Designing a minibinder for dephospho-CoA kinase

The binder covers a broad, largely helical surface of dephospho-CoA kinase, where hydrophobic patches lie among polar and charged side chains. This enzyme, here from a Terrabacteria group organism, completes coenzyme A synthesis. All structures and outcomes below come from computation, with nothing measured in an assay.

Target sequence: MNNHTRIIGLTGGIGTGKTTVSNYLASQYQLPVLDADIFAREAVQTGSPILREIFERYGDRVKLPNNHLNRQALGEIIFNNTAEKRWLESKIHPYVRSRFSEELAQLDINTIVFVIPLLFEANLTHLVTEIWVVSCDRAQQIQRLQQRNGLTTAQAINRIDSQIPLAEKIAKADVALDNNSTLEKLFIQIDEALKRKDTELN

Starting 85-residue binder: MSLRPIVEDFSEELFDLLDLVKIFRKKKKSAKAIQILFFQLKKYVLDDKPNDKAIEVLELLLDIYKEQGMDTKEVEEEIKEVKSR

Computed backbone of the complex, before any changes:
């Protein structure tokens, strides 16, 4: 009976610290963490059926000499051609959903974390029972992208502004986690959100 | 929907991981620190061009293994393997 499973959809803006939250949930609470980006990468590993379809469609243009995927070449195709992007999505999305279902069916646990960075942008909120948004100030997002990813200020701004505004995500969330301060203050919020139950008057 | 995980190497922010690991090491919770590092390593192992961040995670695992008196052979072998890619 799957109607009691708490599925936490973990998302937030780029550079807000989603990785810190997912790692804390896994390590402190031993919760299963299912990551949509990991499943997407699995879908195109060497030897996969989807990678063979990609090679059949695009030929040697997207192959490296070792039969690995030339990711840069594939990226140029799909970012310049919406029809090809949609074709690739039509192969990847069912695989990711299948992997989520497969992992969920193997778990005998009441709470599961699904990391979906583009939960709102990809219209995937129906996959989860509870939405957690990790947030921080725009200035901190920029600083973190510059320091951690080596982006210029203009590049960081472009990445932040390519996503749905963080304020809109927070408005739709069941839990908003503020990552502007210390990790200890972030952990307190996580601990409280996991213990959360229906509110009762005192 | 983003296809960035398919067309780019993982650009995971190691900074968040390092701070969390430091907190658990200070609290003498090395098993949790190790678990975090293995979770992060799983993301980097899926890259077909292993990067400096995977090596950084493995070297931090090695440090923790040495501190705890654990057998370091498998971690040292993995570092060599990743560097040979």
């Amino acid at each position: 009976m799957n109607n009691h499973t708490r599925i936490i959809g973990l998302t937030g803006g780029i550079g807000t610290g989603k990785t810190t939250v997912s790692n804390y949930l896994a390590s402190q609470y031993q919760l299963p963490v299912l990551d949509a980006d990991i499943f997407a990468r699995e879908a195109v590993q060497t030897g996969s059926p989807i990678l063979r379809e990609i090679f059949e469609r695009y030929g040697d243009r997207v192959k490296l000499p070792n039969n690995h995927l030339n990711r840069q070449a594939l990226g140029e195709i799909i970012f310049n051609n919406t029809a090809e992007k949609r074709w690739l999505e039509s192969k990847i999305h069912p695989y990711v959903r299948s992997r989520f279902s497969e992992e969920l069916a193997q778990l005998d646990i009441n709470t599961i974390v699904f990391v979906i960075p583009l939960l709102f942008e990809a219209n995937l909120t129906h996959l989860v029972t509870e939405i957690w948004v990790v947030s921080c100030d725009r200035a901190q997002q920029i600083q973190r992208l510059q320091q951690r990813n080596g982006l210029t200020t203009a590049q960081a701004i472009n990445r932040i502004d390519s996503q749905i505004p963080l304020a809109e995500k927070i408005a739709k969330a069941d839990v908003a986690l503020d990552n502007n301060s210390t990790l200890e203050k972030l952990f307190i919020q996580i601990d409280e959100a996991l213990k959360r139950k229906d509110t009762e008057l005192n | 929907m983003s296809l960035r995980p398919i067309v780019e190497d993982f650009s995971e922010e190691l900074f968040d991981l390092l701070d969390l690991v430091k907190i658990f090491r200070k609290k003498k919770k090395s098993a949790k620190a190790i678990q975090i590092l293995f979770f992060q390593l799983k993301k980097y192992v899926l890259d077909d061009k292993p990067n400096d961040k995977a090596i950084e995670v493995l070297e931090l695992l090695l440090d923790i293994y040495k501190e705890q008196g654990m057998d370091t052979k498998e971690v040292e072998e993995e570092i060599k393997e990743v560097k040979s890619r």

Each candidate makes one mutation in the binder's parent sequence, the best design up to that point.

1. Binder Leu60, in the third helix, has no steady target contact. With valine in its place, does the candidate bind more tightly than the parent sequence? Prediction: No, binding is essentially unchanged. Valine makes no steady contact either, which probably explains the indifference.

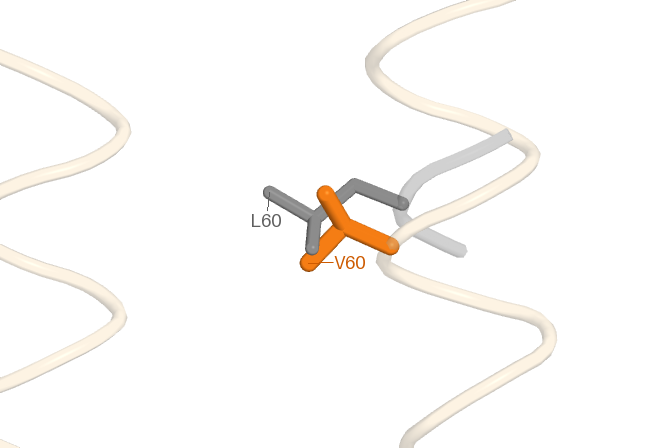
Valine in place of Leu60, with the old side chain gray and the new orange; target residues, blue in close-ups, are too distant to appear. Each close-up shows one of several predicted models, with close polar atoms joined by dashes; the description keeps to bonds found in a majority of the models.

2. Binder Leu3, in the N-terminal loop, packs against target Ile78, Leu88, Glu89 and Ile92. Is glutamine in its place likely to gain or lose affinity? Prediction: Likely to lose it. No reliable binding pose emerges; a flexible, polar amide probably suits this mostly hydrophobic patch poorly.

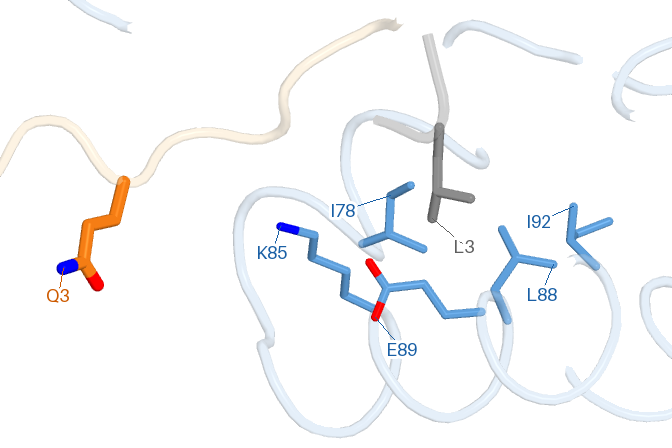
Glutamine in place of Leu3, overlaid on the parent pose near target Ile78, Leu88 and Ile92.

3. Binder Pro5, in the same loop, rests on target Asp37 and Ala40, and its backbone hydrogen-bonds to Arg41. With aspartate in its place, should we expect improvement? Prediction: No, expect a decline. The candidate cannot be placed confidently. Aspartate may loosen the loop and repel target Asp37.

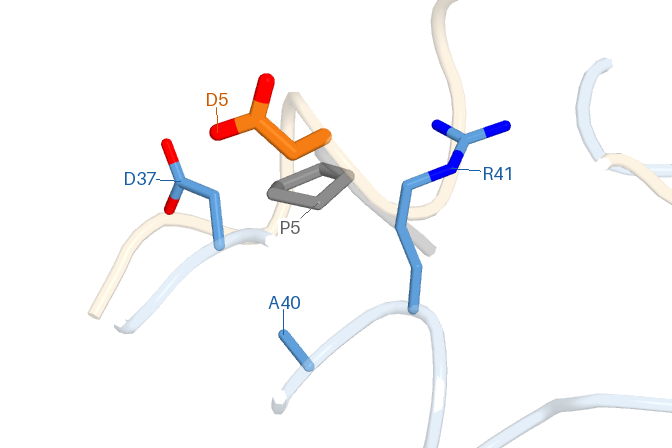
Aspartate in place of Pro5, beside target Asp37, Ala40 and Arg41.

4. Binder Leu46, in the loop after the second helix, contacts target Ile38 and Arg41. True or false: arginine in its place would boost affinity. Prediction: False; affinity goes down. The pose becomes uncertain, perhaps because a positive charge replaces hydrophobic packing beside target Arg41.

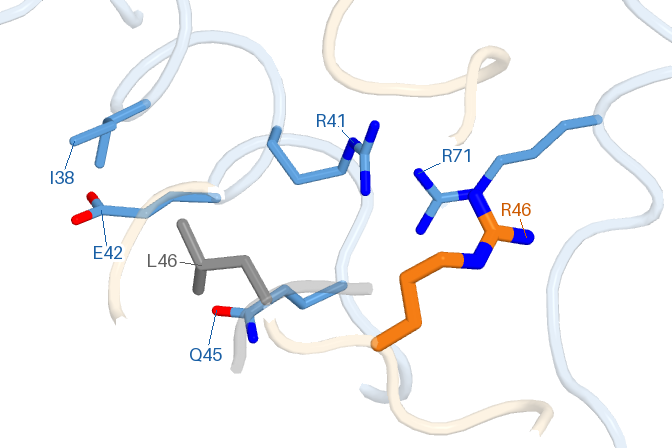
Arginine in place of Leu46, overlaid on the parent pose near target Ile38, Arg41 and Arg71.

5. Could tryptophan in place of binder Leu3, which lies against target Ile78, Leu88, Glu89 and Ile92, weaken the interaction? Prediction: Unlikely; it should stay similar. Tryptophan meets target Ile78 and Lys85, while binder Met1 trades target His93 for Glu89, Leu118 and Glu121. Ring packing and this rearrangement may offset the lost contacts.

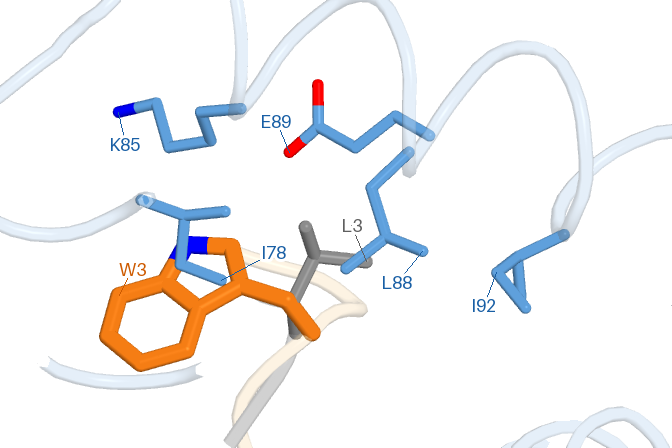
Tryptophan in place of Leu3, near target Ile78, Lys85 and Leu88.

6. Binder Asp9, in the N-terminal loop, only grazes target Arg41. Does lysine in its place give tighter binding? Prediction: No, binding is about the same. Lysine touches target Ala122, but the binder adopts a different pose, so this says little about the original site.

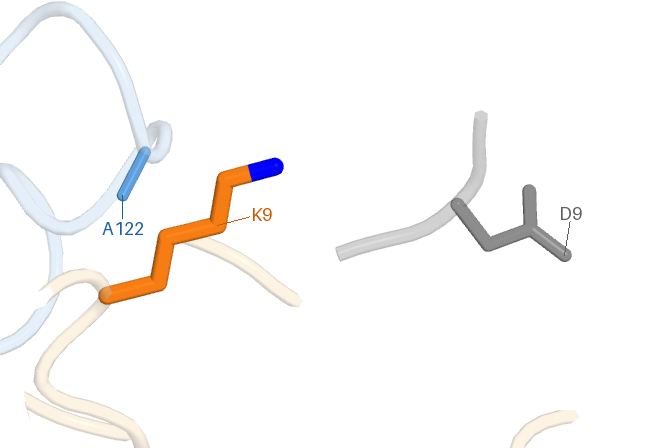
Lysine in place of Asp9 near target Ala122, with the parent overlaid on the new pose.

7. Binder Ile6, also in that loop, sits against target Ala40, Val44 and Ile92. Would leucine in its place gain or lose affinity? Prediction: Likely neither. Leucine keeps those contacts, adding target Leu88 and a backbone hydrogen bond to Arg71. The patch apparently accepts either hydrophobic shape.

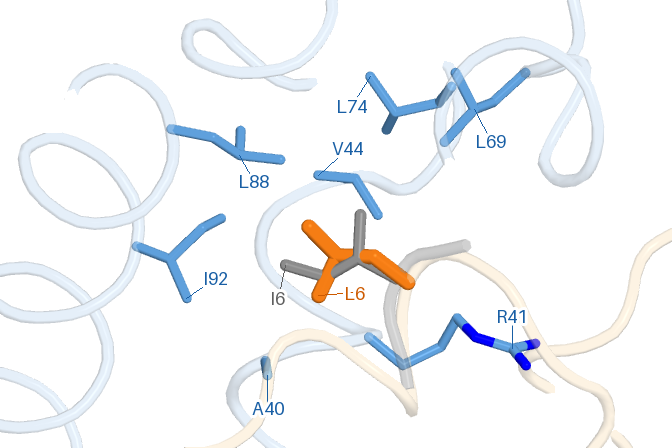
Leucine in place of Ile6, among target Ala40, Val44, Leu88 and Ile92.

8. Binder Glu13, in the first helix, brushes target Asn149. If we put leucine in its place, should the binder improve? Prediction: No, expect a decline. No dependable pose is found. The faint original contact does not explain this, though the polar surroundings may favor glutamate.

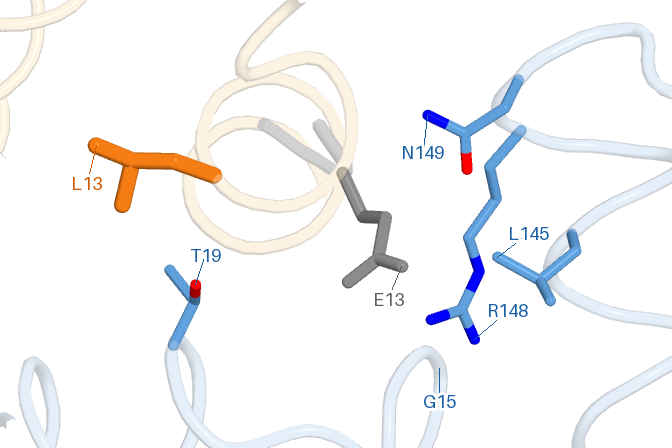
Leucine in place of Glu13, overlaid on the parent pose near target Thr19, Arg148 and Asn149.

9. Binder Phe15, in the first helix, leans on target Arg148. True or false: aspartate in its place would raise affinity. Prediction: True, affinity goes up, and this candidate becomes the parent sequence. Aspartate makes no steady contact, though its charge may suit the nearby arginine. Binder Glu13 and Asp48 gain hydrogen bonds to target Thr19 and His68, respectively, while binder Lys43 loses its salt bridge to target Asp35.

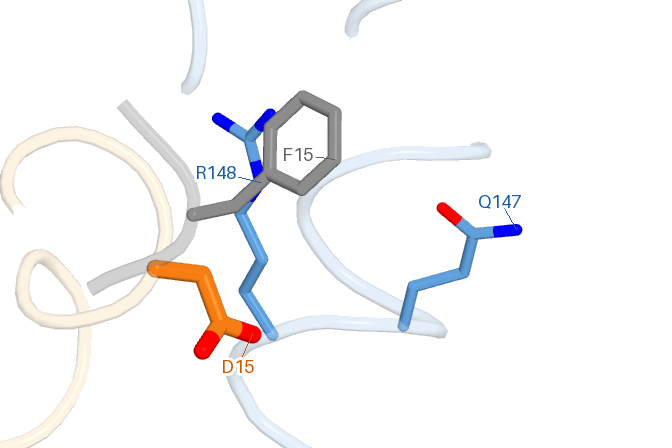
Aspartate in place of Phe15, near target Gln147 and Arg148.

10. Binder Glu13 now touches and hydrogen-bonds to target Thr19. Could threonine in its place weaken the interaction? Prediction: Yes, it likely does. Threonine keeps the contact but loses the hydrogen bond, although binder Lys43 regains its salt bridge. Together with the leucine result, this suggests that both reach and polarity matter here.

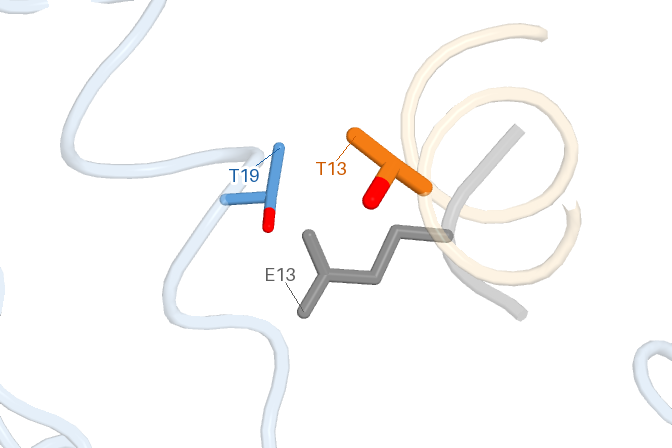
Threonine in place of Glu13, beside target Thr19.

11. Binder Arg4, in the N-terminal loop, lies near the like charge of target Arg159. Does glutamate in its place tighten binding? Prediction: No, binding is essentially unchanged. A salt bridge to Arg159 forms, but binder Met1 and Glu12 lose contact with target Arg97 and Asn149, respectively, possibly canceling the benefit.

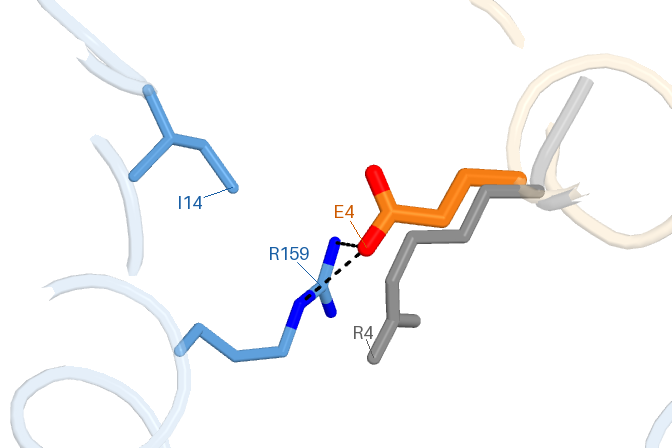
Glutamate in place of Arg4, near target Ile14 and Arg159.

12. Binder Glu12, in the first helix, contacts target Asn149. Is leucine in its place likely to gain or lose affinity? Prediction: Likely to lose it. The modelled pose is unreliable. Leucine may be a poor partner for polar target Asn149 and nearby Arg159.

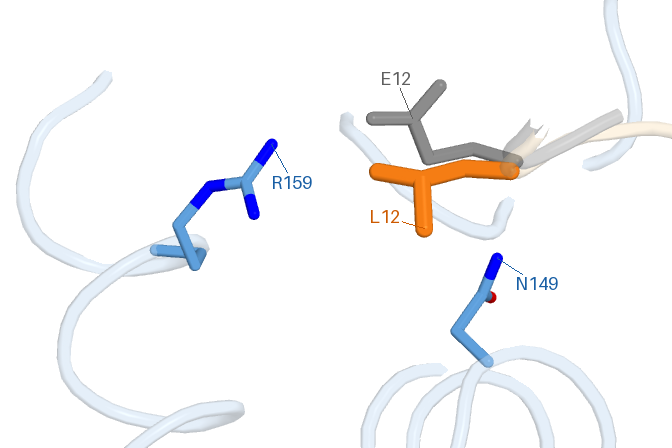
Leucine in place of Glu12, near target Asn149 and Arg159.

13. Binder Lys32, in the second helix, touches target Ser27 and Gln28, hydrogen-bonding to the latter. With glutamate in its place, should we expect improvement? Prediction: Yes, and this candidate becomes the parent sequence. Glutamate retains only Ser27, but binder Lys29 now hydrogen-bonds to target Gln28, and binder Asp48 adds a hydrogen bond to target His68. Less positive charge in this lysine-rich stretch may help Lys29 settle.

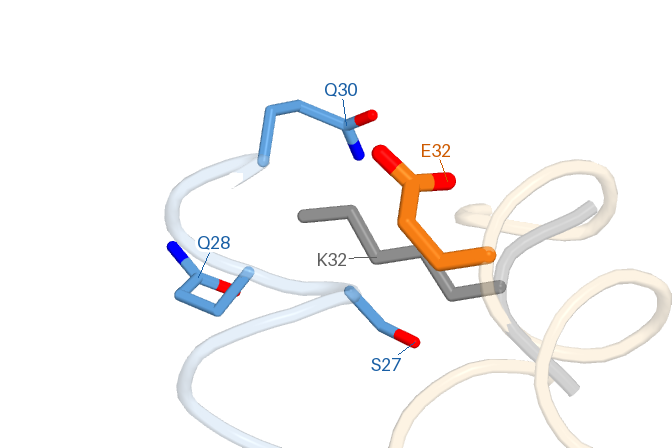
Glutamate in place of Lys32, near target Ser27, Gln28 and Gln30.

14. Binder Lys29, in the loop between the first two helices, hydrogen-bonds to target Gln28. True or false: tyrosine in its place would boost affinity. Prediction: False; affinity falls sharply. No credible pose remains. A bulky ring probably cannot reproduce the flexible lysine's hydrogen bond.

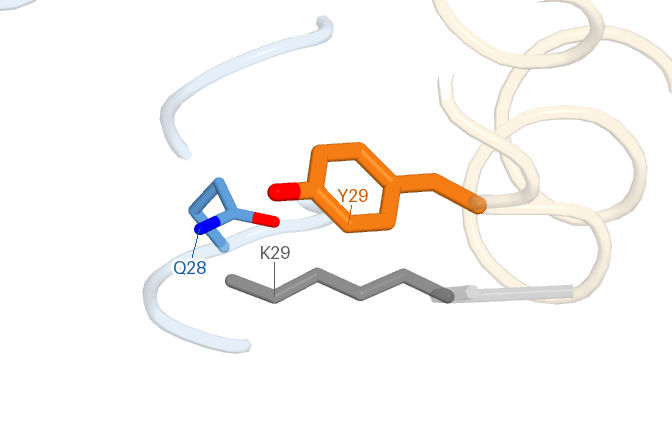
Tyrosine in place of Lys29, near target Gln28.

15. Binder Leu3 still packs against target Ile78, Leu88, Glu89 and Ile92. Could histidine in its place weaken the interaction? Prediction: Unlikely; it should stay similar. Like tryptophan, histidine meets target Ile78 and Lys85, and binder Asp9 gains a salt bridge to target Arg71. A flat ring, even a polar one, may offer packing that glutamine cannot.

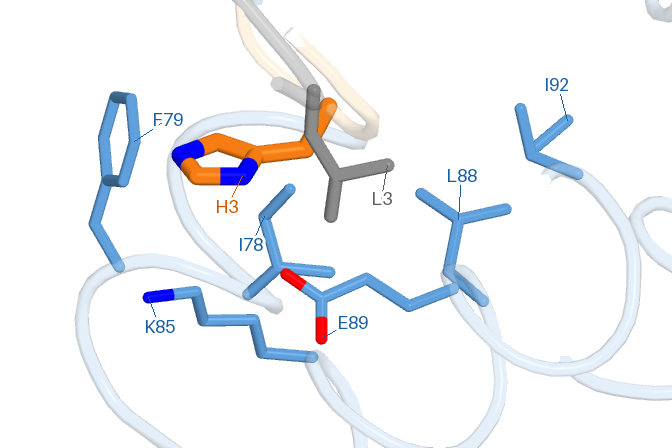
Histidine in place of Leu3, near target Ile78, Lys85 and Ile92.

16. In the current parent sequence, binder Arg4 just skims target Ile14. Does glutamate in its place bind more tightly in this setting? Prediction: No, binding is essentially unchanged. Glutamate has only marginal contact with target Ile14 and Arg159, again suggesting that charge here matters little.

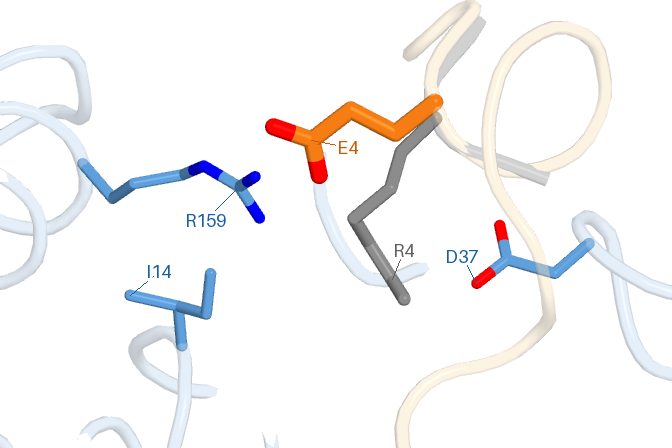
Glutamate in place of Arg4, near target Ile14, Asp37 and Arg159.

17. Binder Leu20, in the first helix, lies against target Asn23 and Phe187. Would valine in its place gain or lose affinity? Prediction: Likely lose it. Valine only grazes target Thr20, and binder Leu17 loses contact with target Thr19 and Asn23. The shorter side chain probably leaves this site underfilled.

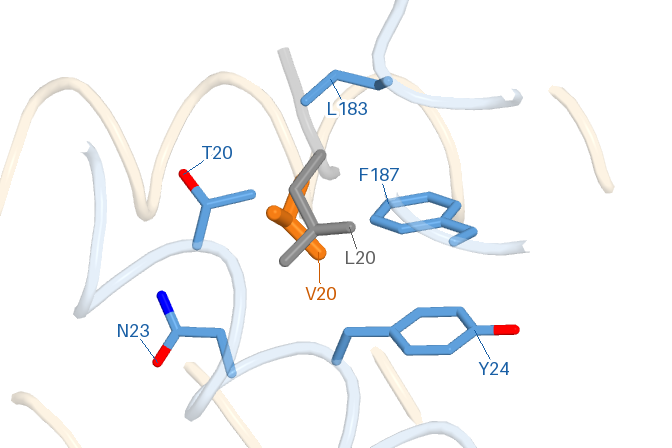
Valine in place of Leu20, near target Thr20, Asn23 and Phe187.

18. Binder Ala33, in the second helix, makes no steady target contact. With lysine in its place, should we expect improvement? Prediction: Yes, a large one, and the mutation is kept. Lysine packs against and hydrogen-bonds to target Gln28, and also hydrogen-bonds to Ser27 through a backbone group. Binder Glu12 gains a hydrogen bond to target Gly15 and binder Asp15 meets target Arg148, while binder Glu13 loses its hydrogen bond to target Thr19. Lysine's reach probably anchors this edge, though the wider shifts may contribute.

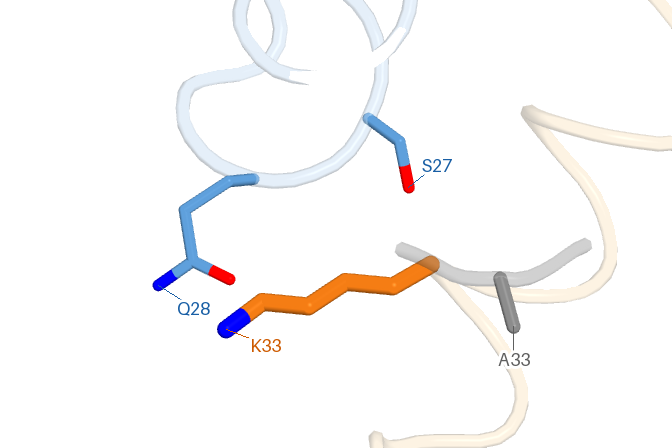
Lysine in place of Ala33 near target Ser27 and Gln28, with the parent overlaid on the new pose.

The best design carries aspartate in place of Phe15, glutamate in place of Lys32 and lysine in place of Ala33. It has a confidently modelled interface and is predicted to bind far better than the starting binder.

Final sequence: MSLRPIVEDFSEELDDLLDLVKIFRKKKKSAEKIQILFFQLKKYVLDDKPNDKAIEVLELLLDIYKEQGMDTKEVEEEIKEVKSR

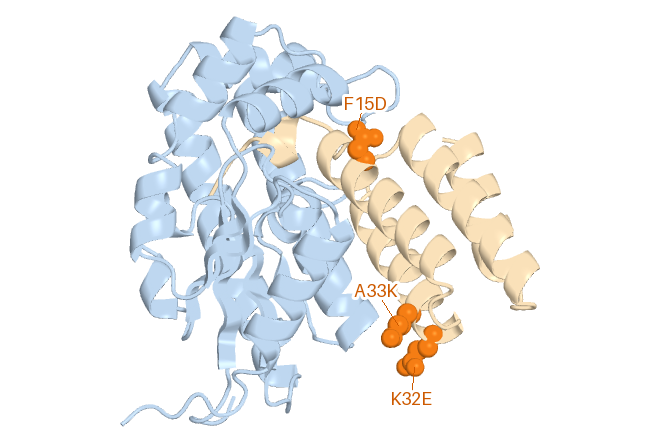
The final complex, with the target pale blue, the binder pale orange and the mutated side chains as orange spheres.

On the hydrophobic patches, the predictions favor binder leucine at position 3, or a tryptophan or histidine ring, against target Ile78; isoleucine or leucine at 6 against target Val44 and Ile92; and leucine at 20 against target Phe187. They also favor keeping binder Pro5 and Leu46 beside target Arg41.

On the polar surface, they favor binder glutamates at 12 and 13, and aspartate at 15, which joins binder Asp16 and Asp19 in final salt bridges to target Arg148. Around target Ser27, Gln28 and Gln30, they favor binder lysines at 29 and 33 with glutamate at 32.

The predictions discourage glutamine at binder position 3, aspartate at 5, arginine at 46, shortening Leu20 or Glu13, and placing leucine at 12 or 13 or, above all, tyrosine at 29.